A surface crowded with carboxylates poses an awkward chemical problem, because any partner that covers them must make up for the water it displaces. The site examined here, on a C40 family peptidase from Flavobacterium, combined acid-rich helices with scattered nonpolar side chains and loops of exposed backbone. The binder was a nanobody, varied by a script that made each candidate from the best design so far, the current lead. All structures and binding effects described, however plausible, were computed rather than measured.

The target sequence was: MKKIFFIFISLLFINLLQAQNSVNNFDIADLYDGEVETLLNKSYKDSLQKAKKANKKDVFAFFKKNKKELKKIEFDNLIEDIDLFLVNNKIIDSAKSYLGTPYRYGGMSMNGIDCSALILNAFQKNNYELPRTSFAQSKLGKKIKKNKADIGDLIFFKTTRRNIVSHVGIVVENRNGSIMFIHASSSRGVTISSLDSETYFKKRFAKIKRIIG

The starting nanobody was: QVQLQESGGGLVQAGGSLRLSCAASGRTSSIKATGWYRQAPGKEREFVATISRRGNTYYADSVKGRFTISRDNAKNTVYLQMNSLKPEDTAVYYCAASRQYIVTPSNFSERYIDYWGQGTQVTVSS

Computed backbone of the complex, before any changes:
């Protein structure tokens, strides 16, 4: 049900994103502006999470059945949540383009990059300017509980003897509290690590911040 | 696509207050952040304040504590409450909107502004 809606929306977004990349600035909200006078049920956040995992055959039926019940505000919130998901995936893709890059303190390029430069470069490629240091990056946005972490959230660590944030990554997956993040590791270069399966990071975890929105 | 209309400007004595409004029309769902710039005669246009769609606010240091930005989503309107006004606040105030999310005030720099209002004059007399 929601998979067909998500696939339909995703096919429209893929085509529109490709056009946006080649021709103009298109906003996902332009697709749905003016359609909202119906009420979605109260569990729209659950519907969004299911839409990320949607089944092909269910989306058309769900869309037709619930279109009349959407409130404009709930529909605008759904569209914004989908848009944030797409923006966060673009940032993650930009960070993933650095996979395998060696670590270099103060580095900012494919020849060597440090933890906060990876984050800065990934966001900047997508027109979001960040401060240069992990400490300053940790001051942005709002704190997110570990179990509520989502893709695009920043994860921070205290990796030195000073009691301050000194390392940063981007959450790429959270499967029921199993958090994966991309970062520039001093020993491994740019890689994806597991928070809970790697004792080093588990012990040094400081906070998670949501900075877009 | 999106039109921004300012209102609420005028003449006020120093120490007084004004409330500016910026009403948005058109494809307003595309707007992620709305805010204010101002330009005094002979000066460069400068950032004043911005508010994200989700309600995060940012202010220029020169107005922090005196100005408050807010939004009414039902009316597609952003407000700038200006208290304790000084002659230095005299300027044309422009509503500005971006289709890009704010992470820092730099994401509301002029290079990221997609829509501008025509401006409203604020004059603060001694």
């Amino acid at each position: 049900m929601k998979k067909i809606f998500f696939i339909f929306i995703s096919l429209l977004f893929i085509n529109l994103l490709q056009a946006q990349n080649s021709v103009n600035n298109f906003d996902i909200a332009d697709l749905y502006d003016g359609e909202v006078e119906t009420l979605l049920n109260k569990s729209y956040k659950d519907s969004l999470q299911k839409a990320k995992k949607a089944n092909k055959k269910d989306v058309f039926a769900f869309f037709k059945k619930n279109k009349k019940e959407l409130k404009k505000i709930e529909f605008d919130n759904l569209i914004e949540d989908i848009d944030l998901f797409l923006v966060n995936n673009k940032i993650i893709d930009s960070a993933k383009s650095y996979l395998g890059t060696p670590y270099r303190y103060g580095g900012m390029s494919m020849n060597g990059i440090d933890c906060s430069a990876l984050i800065l470069n990934a966001f900047q490629k997508n027109n979001y300017e960040l401060p240069r240091t992990s400490f300053a990056q940790s001051k942005l946005g709002k704190k997110i509980k570990k179990n509520k972490a989502d893709i695009g959230d920043l994860i921070f660590f205290k990796t030195t003897r000073r009691n301050i944030v000194s390392h940063v990554g981007i959450v790429v997956e959270n499967r029921n509290g199993s958090i994966m993040f991309i970062h520039a590791s001093s020993s491994r270069g740019v890689t994806i690590s597991s928070l809970d399966s790697e004792t080093y990071f588990k012990k040094r975890f400081a906070k998670i911040k949501r900075i877009i929105g | 696509q999106v039109q921004l209309q300012e209102s609420g400007g005028g003449l006020v004595q120093a120490g007084g207050s004004l409330r500016l409004s910026c009403a948005a029309s058109g494809r307003t769902s595309s707007i992620k952040a709305t805010g204010w710039y101002r330009q005094a005669p002979g000066k460069e246009r400068e950032f004043v304040a911005t508010i994200s769609r989700r309600g995060n606010t940012y202010y220029a240091d020169s107005v922090k504590g005196r100005f408050t930005i807010s939004r009414d989503n039902a009316k597609n309107t952003v407000y700038l409450q200006m208290n304790s006004l000084k002659p230095e606040d005299t300027a044309v105030y422009y509503c500005a909107a971006s289709r890009q999310y704010i992470v820092t005030p730099s994401n509301f720099s002029e290079r990221y502004i997609d829509y501008w209002g025509q401006g409203t004059q604020v004059t603060v007399s001694s």

Residues are numbered sequentially along each chain, without an antibody numbering scheme, and belong to the binder unless assigned to the target. In the starting model, R27 of CDR1 paired with target D30, while R53 and R54 of CDR2 engaged the acidic patch at target E80 and D81. In CDR3, Y101 lay against the same helix and hydrogen-bonded to target D83, V103 sat among target Y128, L130, I211 and I212, and Q100, T104 and N107 bonded to the backbone of the target's N127 to E129 loop.

The first candidate, T104Y+S106P+Y112K, yielded a binder predicted to grip the target more firmly than the starting design. T104 had bonded to the backbone of target E129 and touched target L140, whereas the larger tyrosine spread across target E129, L130, P131 and L140, and N107 took over the backbone bond. P106 rested on target E129, which serine had only grazed. K112 exchanged the old tyrosine's packing and its bond to target E129 for a hydrogen bond to the backbone of target N127. Broader packing and a stiffer CDR3 may have helped, although no substitution could be credited alone. All three were carried forward.

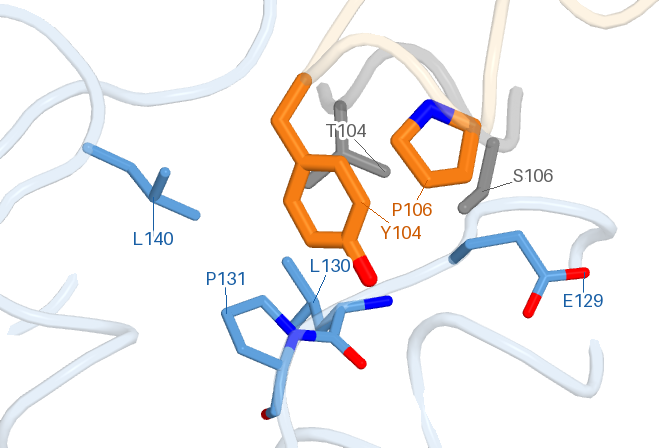
T104Y and S106P, with old side chains in gray and new in orange, beside target E129, L130, P131 and L140 in blue. Each close-up shows one of several predicted models, with close polar atoms joined by dashes; some don't hold up in repeat predictions, and the text doesn't count them.

For N56R+V103L+Y104F, the binding prediction was a loss. In CDR2, N56 had hydrogen-bonded to the backbone of target G213, but arginine instead brought a positive charge near target K142. L103 traded target L130 for I212, and F104 left the tyrosine's patch to form backbone bonds with target G141 and I211. Either charge repulsion or the rearranged CDR3 could have been responsible.

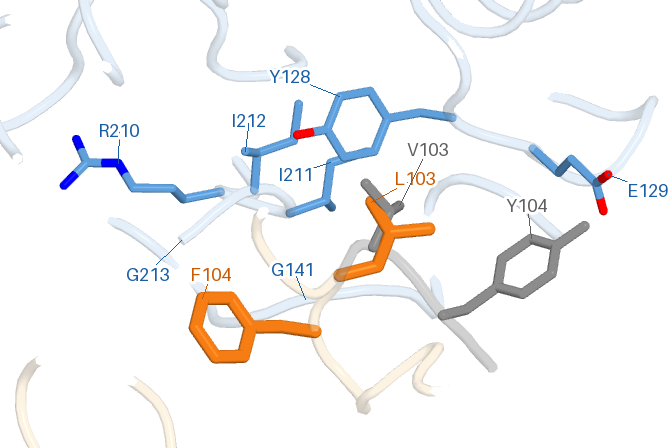
V103L and Y104F near target Y128, E129, G141 and R210 to G213.

In the current lead, S29N+Y101R+P106A reduced predicted binding. R101 retained much of the tyrosine's packing and formed salt bridges with target E80 and D83, but R54 lost its own bridge to target E80, suggesting that the arginines competed. A106 gave up the proline's contact with target E129, while position 29 in CDR1 remained marginal. The new charge pairs apparently did not offset the combined losses.

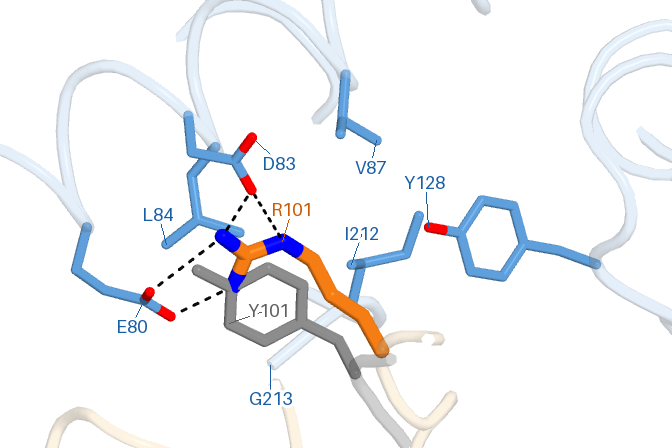
Y101R among target E80, D83, L84, Y128 and I212.

With R27W+Q100D+V103A present, the binder's hold was expected to loosen. Tryptophan removed the salt bridge from R27 to target D30, and aspartate lost the glutamine's hydrogen bond and packing at target N127 and Y128. Alanine scarcely reached target Y128, L130 and I211, against which valine had nestled. Each substitution thus surrendered an interaction without replacing it.

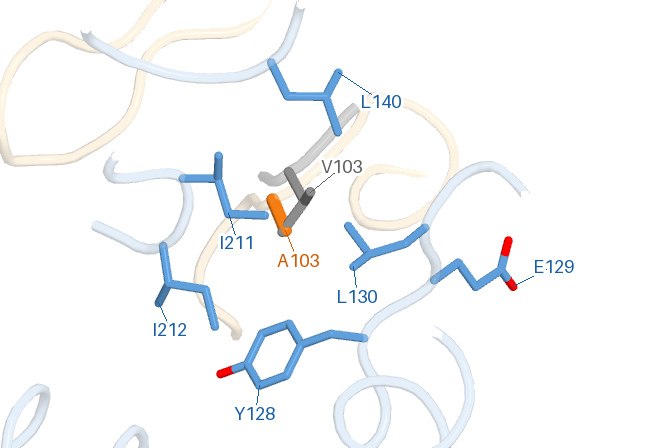
V103A facing target Y128, L130, L140, I211 and I212.

I102P gave a binder modelled to grip less firmly than the current lead. Isoleucine had only brushed the target's C-terminal residues, whereas proline packed against target G213 and made a backbone hydrogen bond to it. However, Y101 lost target Y128, and Y104 lost target L130 and P131. The local gain seems to have come at the expense of more valuable packing by the neighbouring rings.

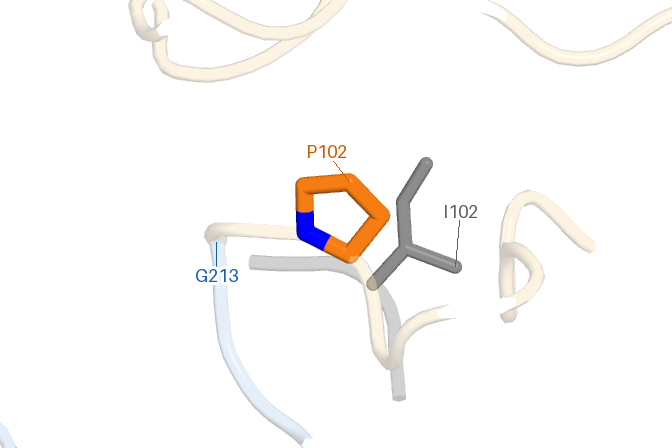
I102P beside target G213.

The computed verdict on Q100Y+V103P+K112S was a large loss. Q100 and K112 had both bonded to the backbone of target N127, and V103 had supplied nonpolar packing. The variant could not be placed reliably on the target, so its contacts were unknown. Altering both hydrogen-bond donors while constraining CDR3 with proline was a plausible cause.

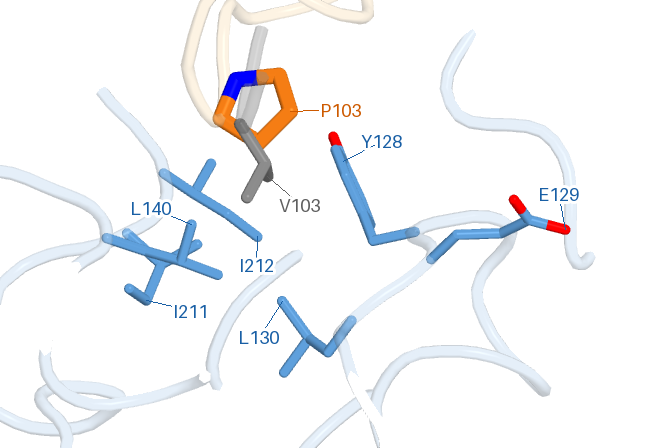
V103P with target Y128, L130, L140, I211 and I212.

On its own, I102N lowered predicted binding. Isoleucine and asparagine each made only glancing contact around target I211, so the contacts did not explain the result. The branched, nonpolar side chain may have supported the shape of CDR3 itself.

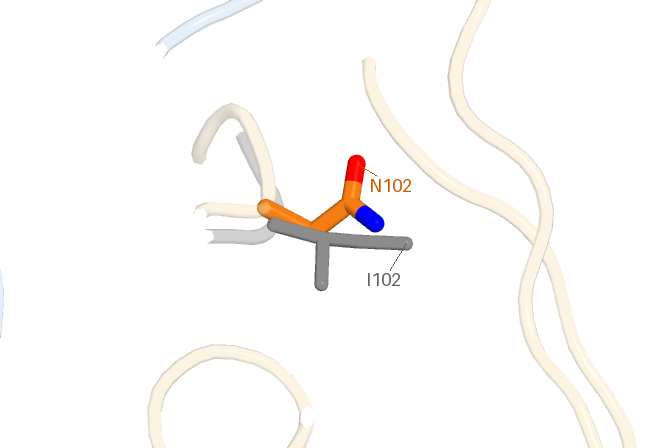
I102N, with no target residue near enough to be drawn.

Once I102E was introduced, the modelled hold slackened. The formerly peripheral residue gained a backbone bond to target G213, but the binder shifted, separating Y104 from target L130 and P131 and breaking the bond from N56 to target G213. Proline, asparagine and glutamate had now each fared worse than isoleucine, consistent with a structural role for it.

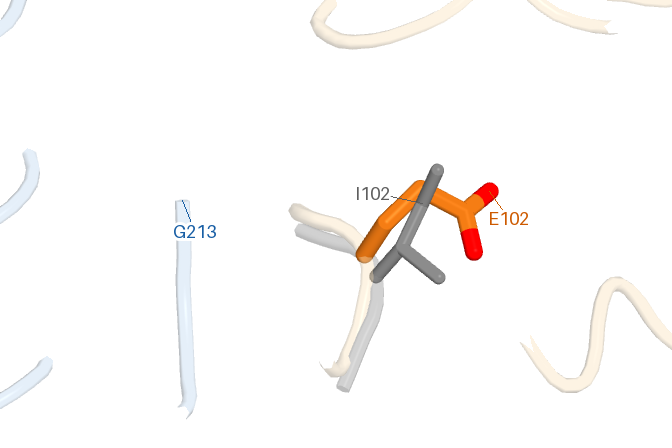
I102E next to target G213.

P106R produced a binder expected to grip less firmly than the current lead. Proline had leaned on target E129, and arginine found no stable partner despite its complementary charge. The binder moved, and Y104 again lost target L130 and P131. This suggested that the proline's compact, rigid ring helped to position the loop.

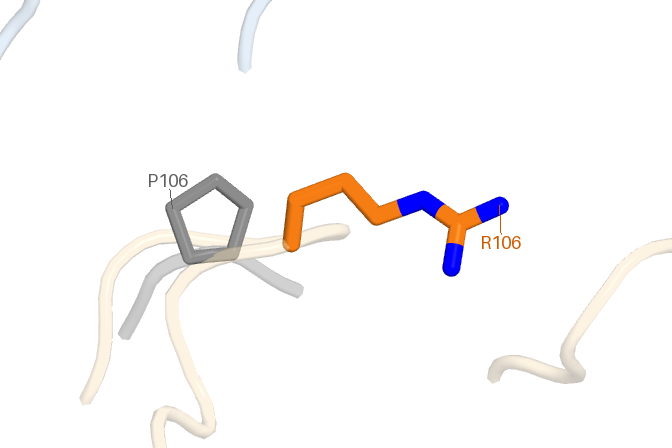
P106R, with the old binder laid onto the new pose and no target residue close enough to be drawn.

The binding prediction for S29K+Q100M+Y104L was a loss. K29 gained packing against target A29 and Y32, but M100, while still lying on target N127 and Y128, could not reproduce the glutamine's hydrogen bond. L104 abandoned the tyrosine's patch for target G141 and I211, much as phenylalanine had. Any benefit in CDR1 was presumably outweighed in CDR3.

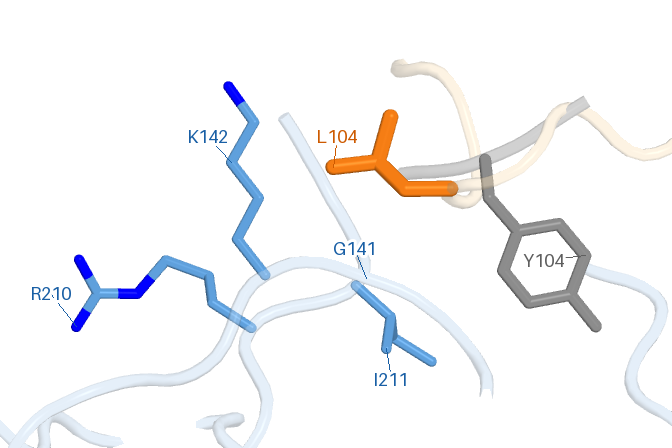
Y104L near target G141, K142, R210 and I211, with the old binder laid onto the new pose.

In this nanobody, R53E sharply reduced predicted binding. R53 had formed salt bridges from CDR2 to target D76 and E80, and with glutamate there, no trustworthy arrangement of the complex emerged. The penalty belonged to this substitution alone and most likely reflected attraction turned to repulsion at the acidic helix.

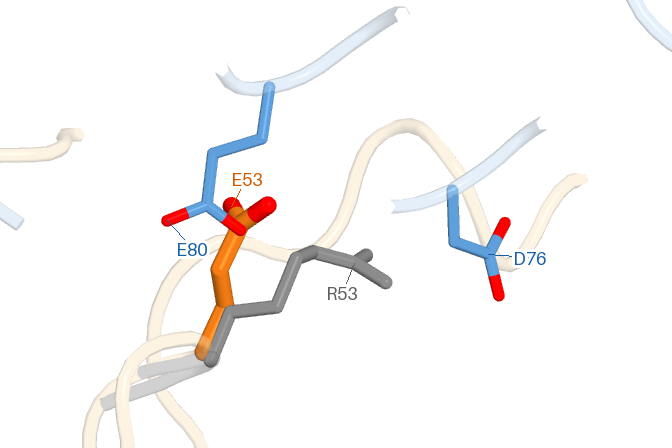
R53E beside target D76 and E80, with the variant laid onto the earlier design's pose.

With S29F+Y101F+K112Y in place, the hold was predicted to weaken. F101 still lay along the target helix but lacked the hydroxyl that had bonded to target D83, and Y112 lost the lysine's bond to the backbone of target N127. F29, replacing a marginal serine, made no lasting contact in this model. The missing hydrogen bonds offered a likely explanation, though the effects could not be separated.

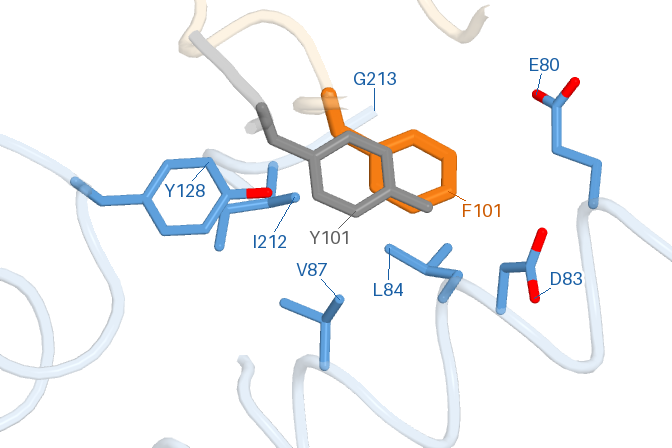
Y101F among target E80, D83, L84, V87 and I212.

K32I yielded a binder computed to grip less firmly than the current lead. The CDR1 lysine had paired with target D83, whereas isoleucine engaged nothing consistently. The binder also shifted, and R53 lost its salt bridge to target E80, so the lysine's charge may have helped align neighbouring loops on the helix.

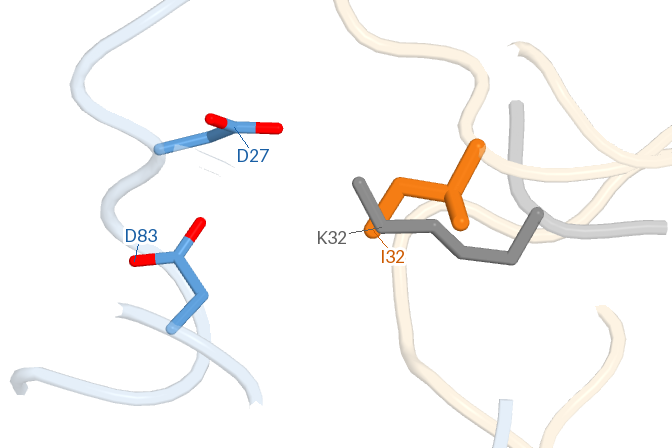
K32I with target D27 and D83.

For S29F alone, the binding prediction was a gain. Serine had merely skimmed target A29 and D76, but phenylalanine settled against target I28, A29, Y32 and I79, probably burying nonpolar surface that the small polar residue had left exposed. K112 also acquired a salt bridge to target E129, although Y101 lost contact with target Y128. The same substitution had found no such seat alongside Y101F+K112Y, which showed how a combination can conceal a useful change. This candidate became the current lead.

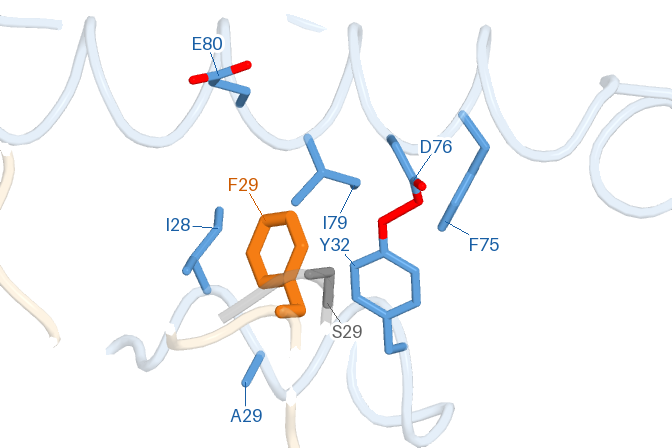
S29F among target I28, A29, Y32, D76 and I79.

In that background, Y101F+I102P+N107D reduced modelled binding. F101 again forfeited the bond to target D83, and P102 again bonded to the backbone of target G213. N107 had packed against target Y128 and E129 and bonded to the latter's backbone, but aspartate disengaged, perhaps repelled by the glutamate. As the binder shifted, F29 also lost target A29 and Y32.

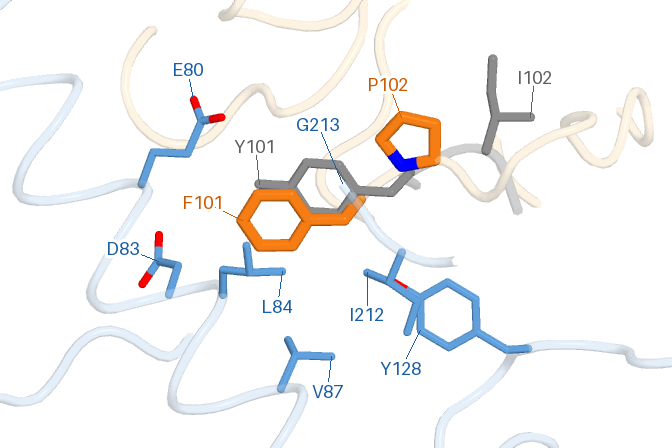
Y101F and I102P near target D83, L84, Y128, I212 and G213.

When I102P+V103F+N107D was present, the hold was expected to loosen greatly. F103 reached target Y128, L130 and I212 in addition to the valine's partner, target I211, and P102 engaged target G213. Yet D107 again detached, and Y104 lost target E129, L130 and P131. The bulkier ring may have helped displace the tyrosine, although its share of the penalty was not isolated.

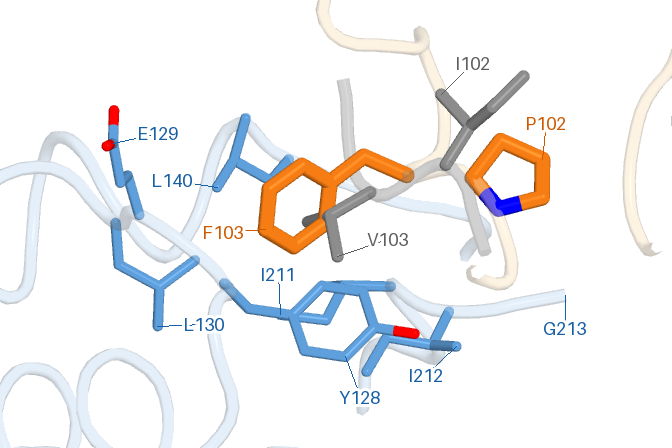
V103F and I102P near target Y128, E129, L130, L140 and I211 to G213.

The best design overall therefore carried S29F+T104Y+S106P+Y112K. It was predicted to bind far better than the starting nanobody, although confidence in its modelled interface was only moderate.

Its sequence was: QVQLQESGGGLVQAGGSLRLSCAASGRTFSIKATGWYRQAPGKEREFVATISRRGNTYYADSVKGRFTISRDNAKNTVYLQMNSLKPEDTAVYYCAASRQYIVYPPNFSERKIDYWGQGTQVTVSS

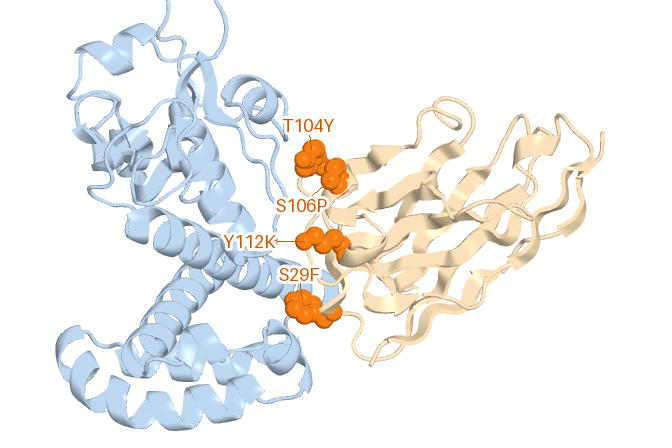
The whole final complex, with the target in pale blue, the binder in pale orange and the side chains that differ from the start as orange spheres.

Taken together, the predictions favored a binder that met the target's acids with positive side chains and covered its nonpolar patches with aromatic rings. In the final model, R27 paired with target D27, D30 and D33, K32 with target D83, R54 with target D81 and K112 with target E129, while R53 lay against target E80. Single substitutions supported the need for positive charge most directly at positions 32 and 53. Phenylalanine suited position 29, against target I28, A29, Y32 and I79. Tyrosine appeared preferable at position 101, where its hydroxyl reached target D83, and at position 104, over target L130, P131 and L140, though this evidence came from combined substitutions. The rest of the favored CDR3 kept amides at positions 100 and 107 for bonding to target backbone, a modest valine at 103, and I102 and P106 as probable supports for the loop.

The predictions disfavored acidic replacements, above all at position 53, and the removal of established salt bridges or hydrogen bonds. They also went against changes that drew CDR3 toward target G141 and the target's C-terminus while lifting Y104 from its patch, even when new backbone hydrogen bonds formed in exchange.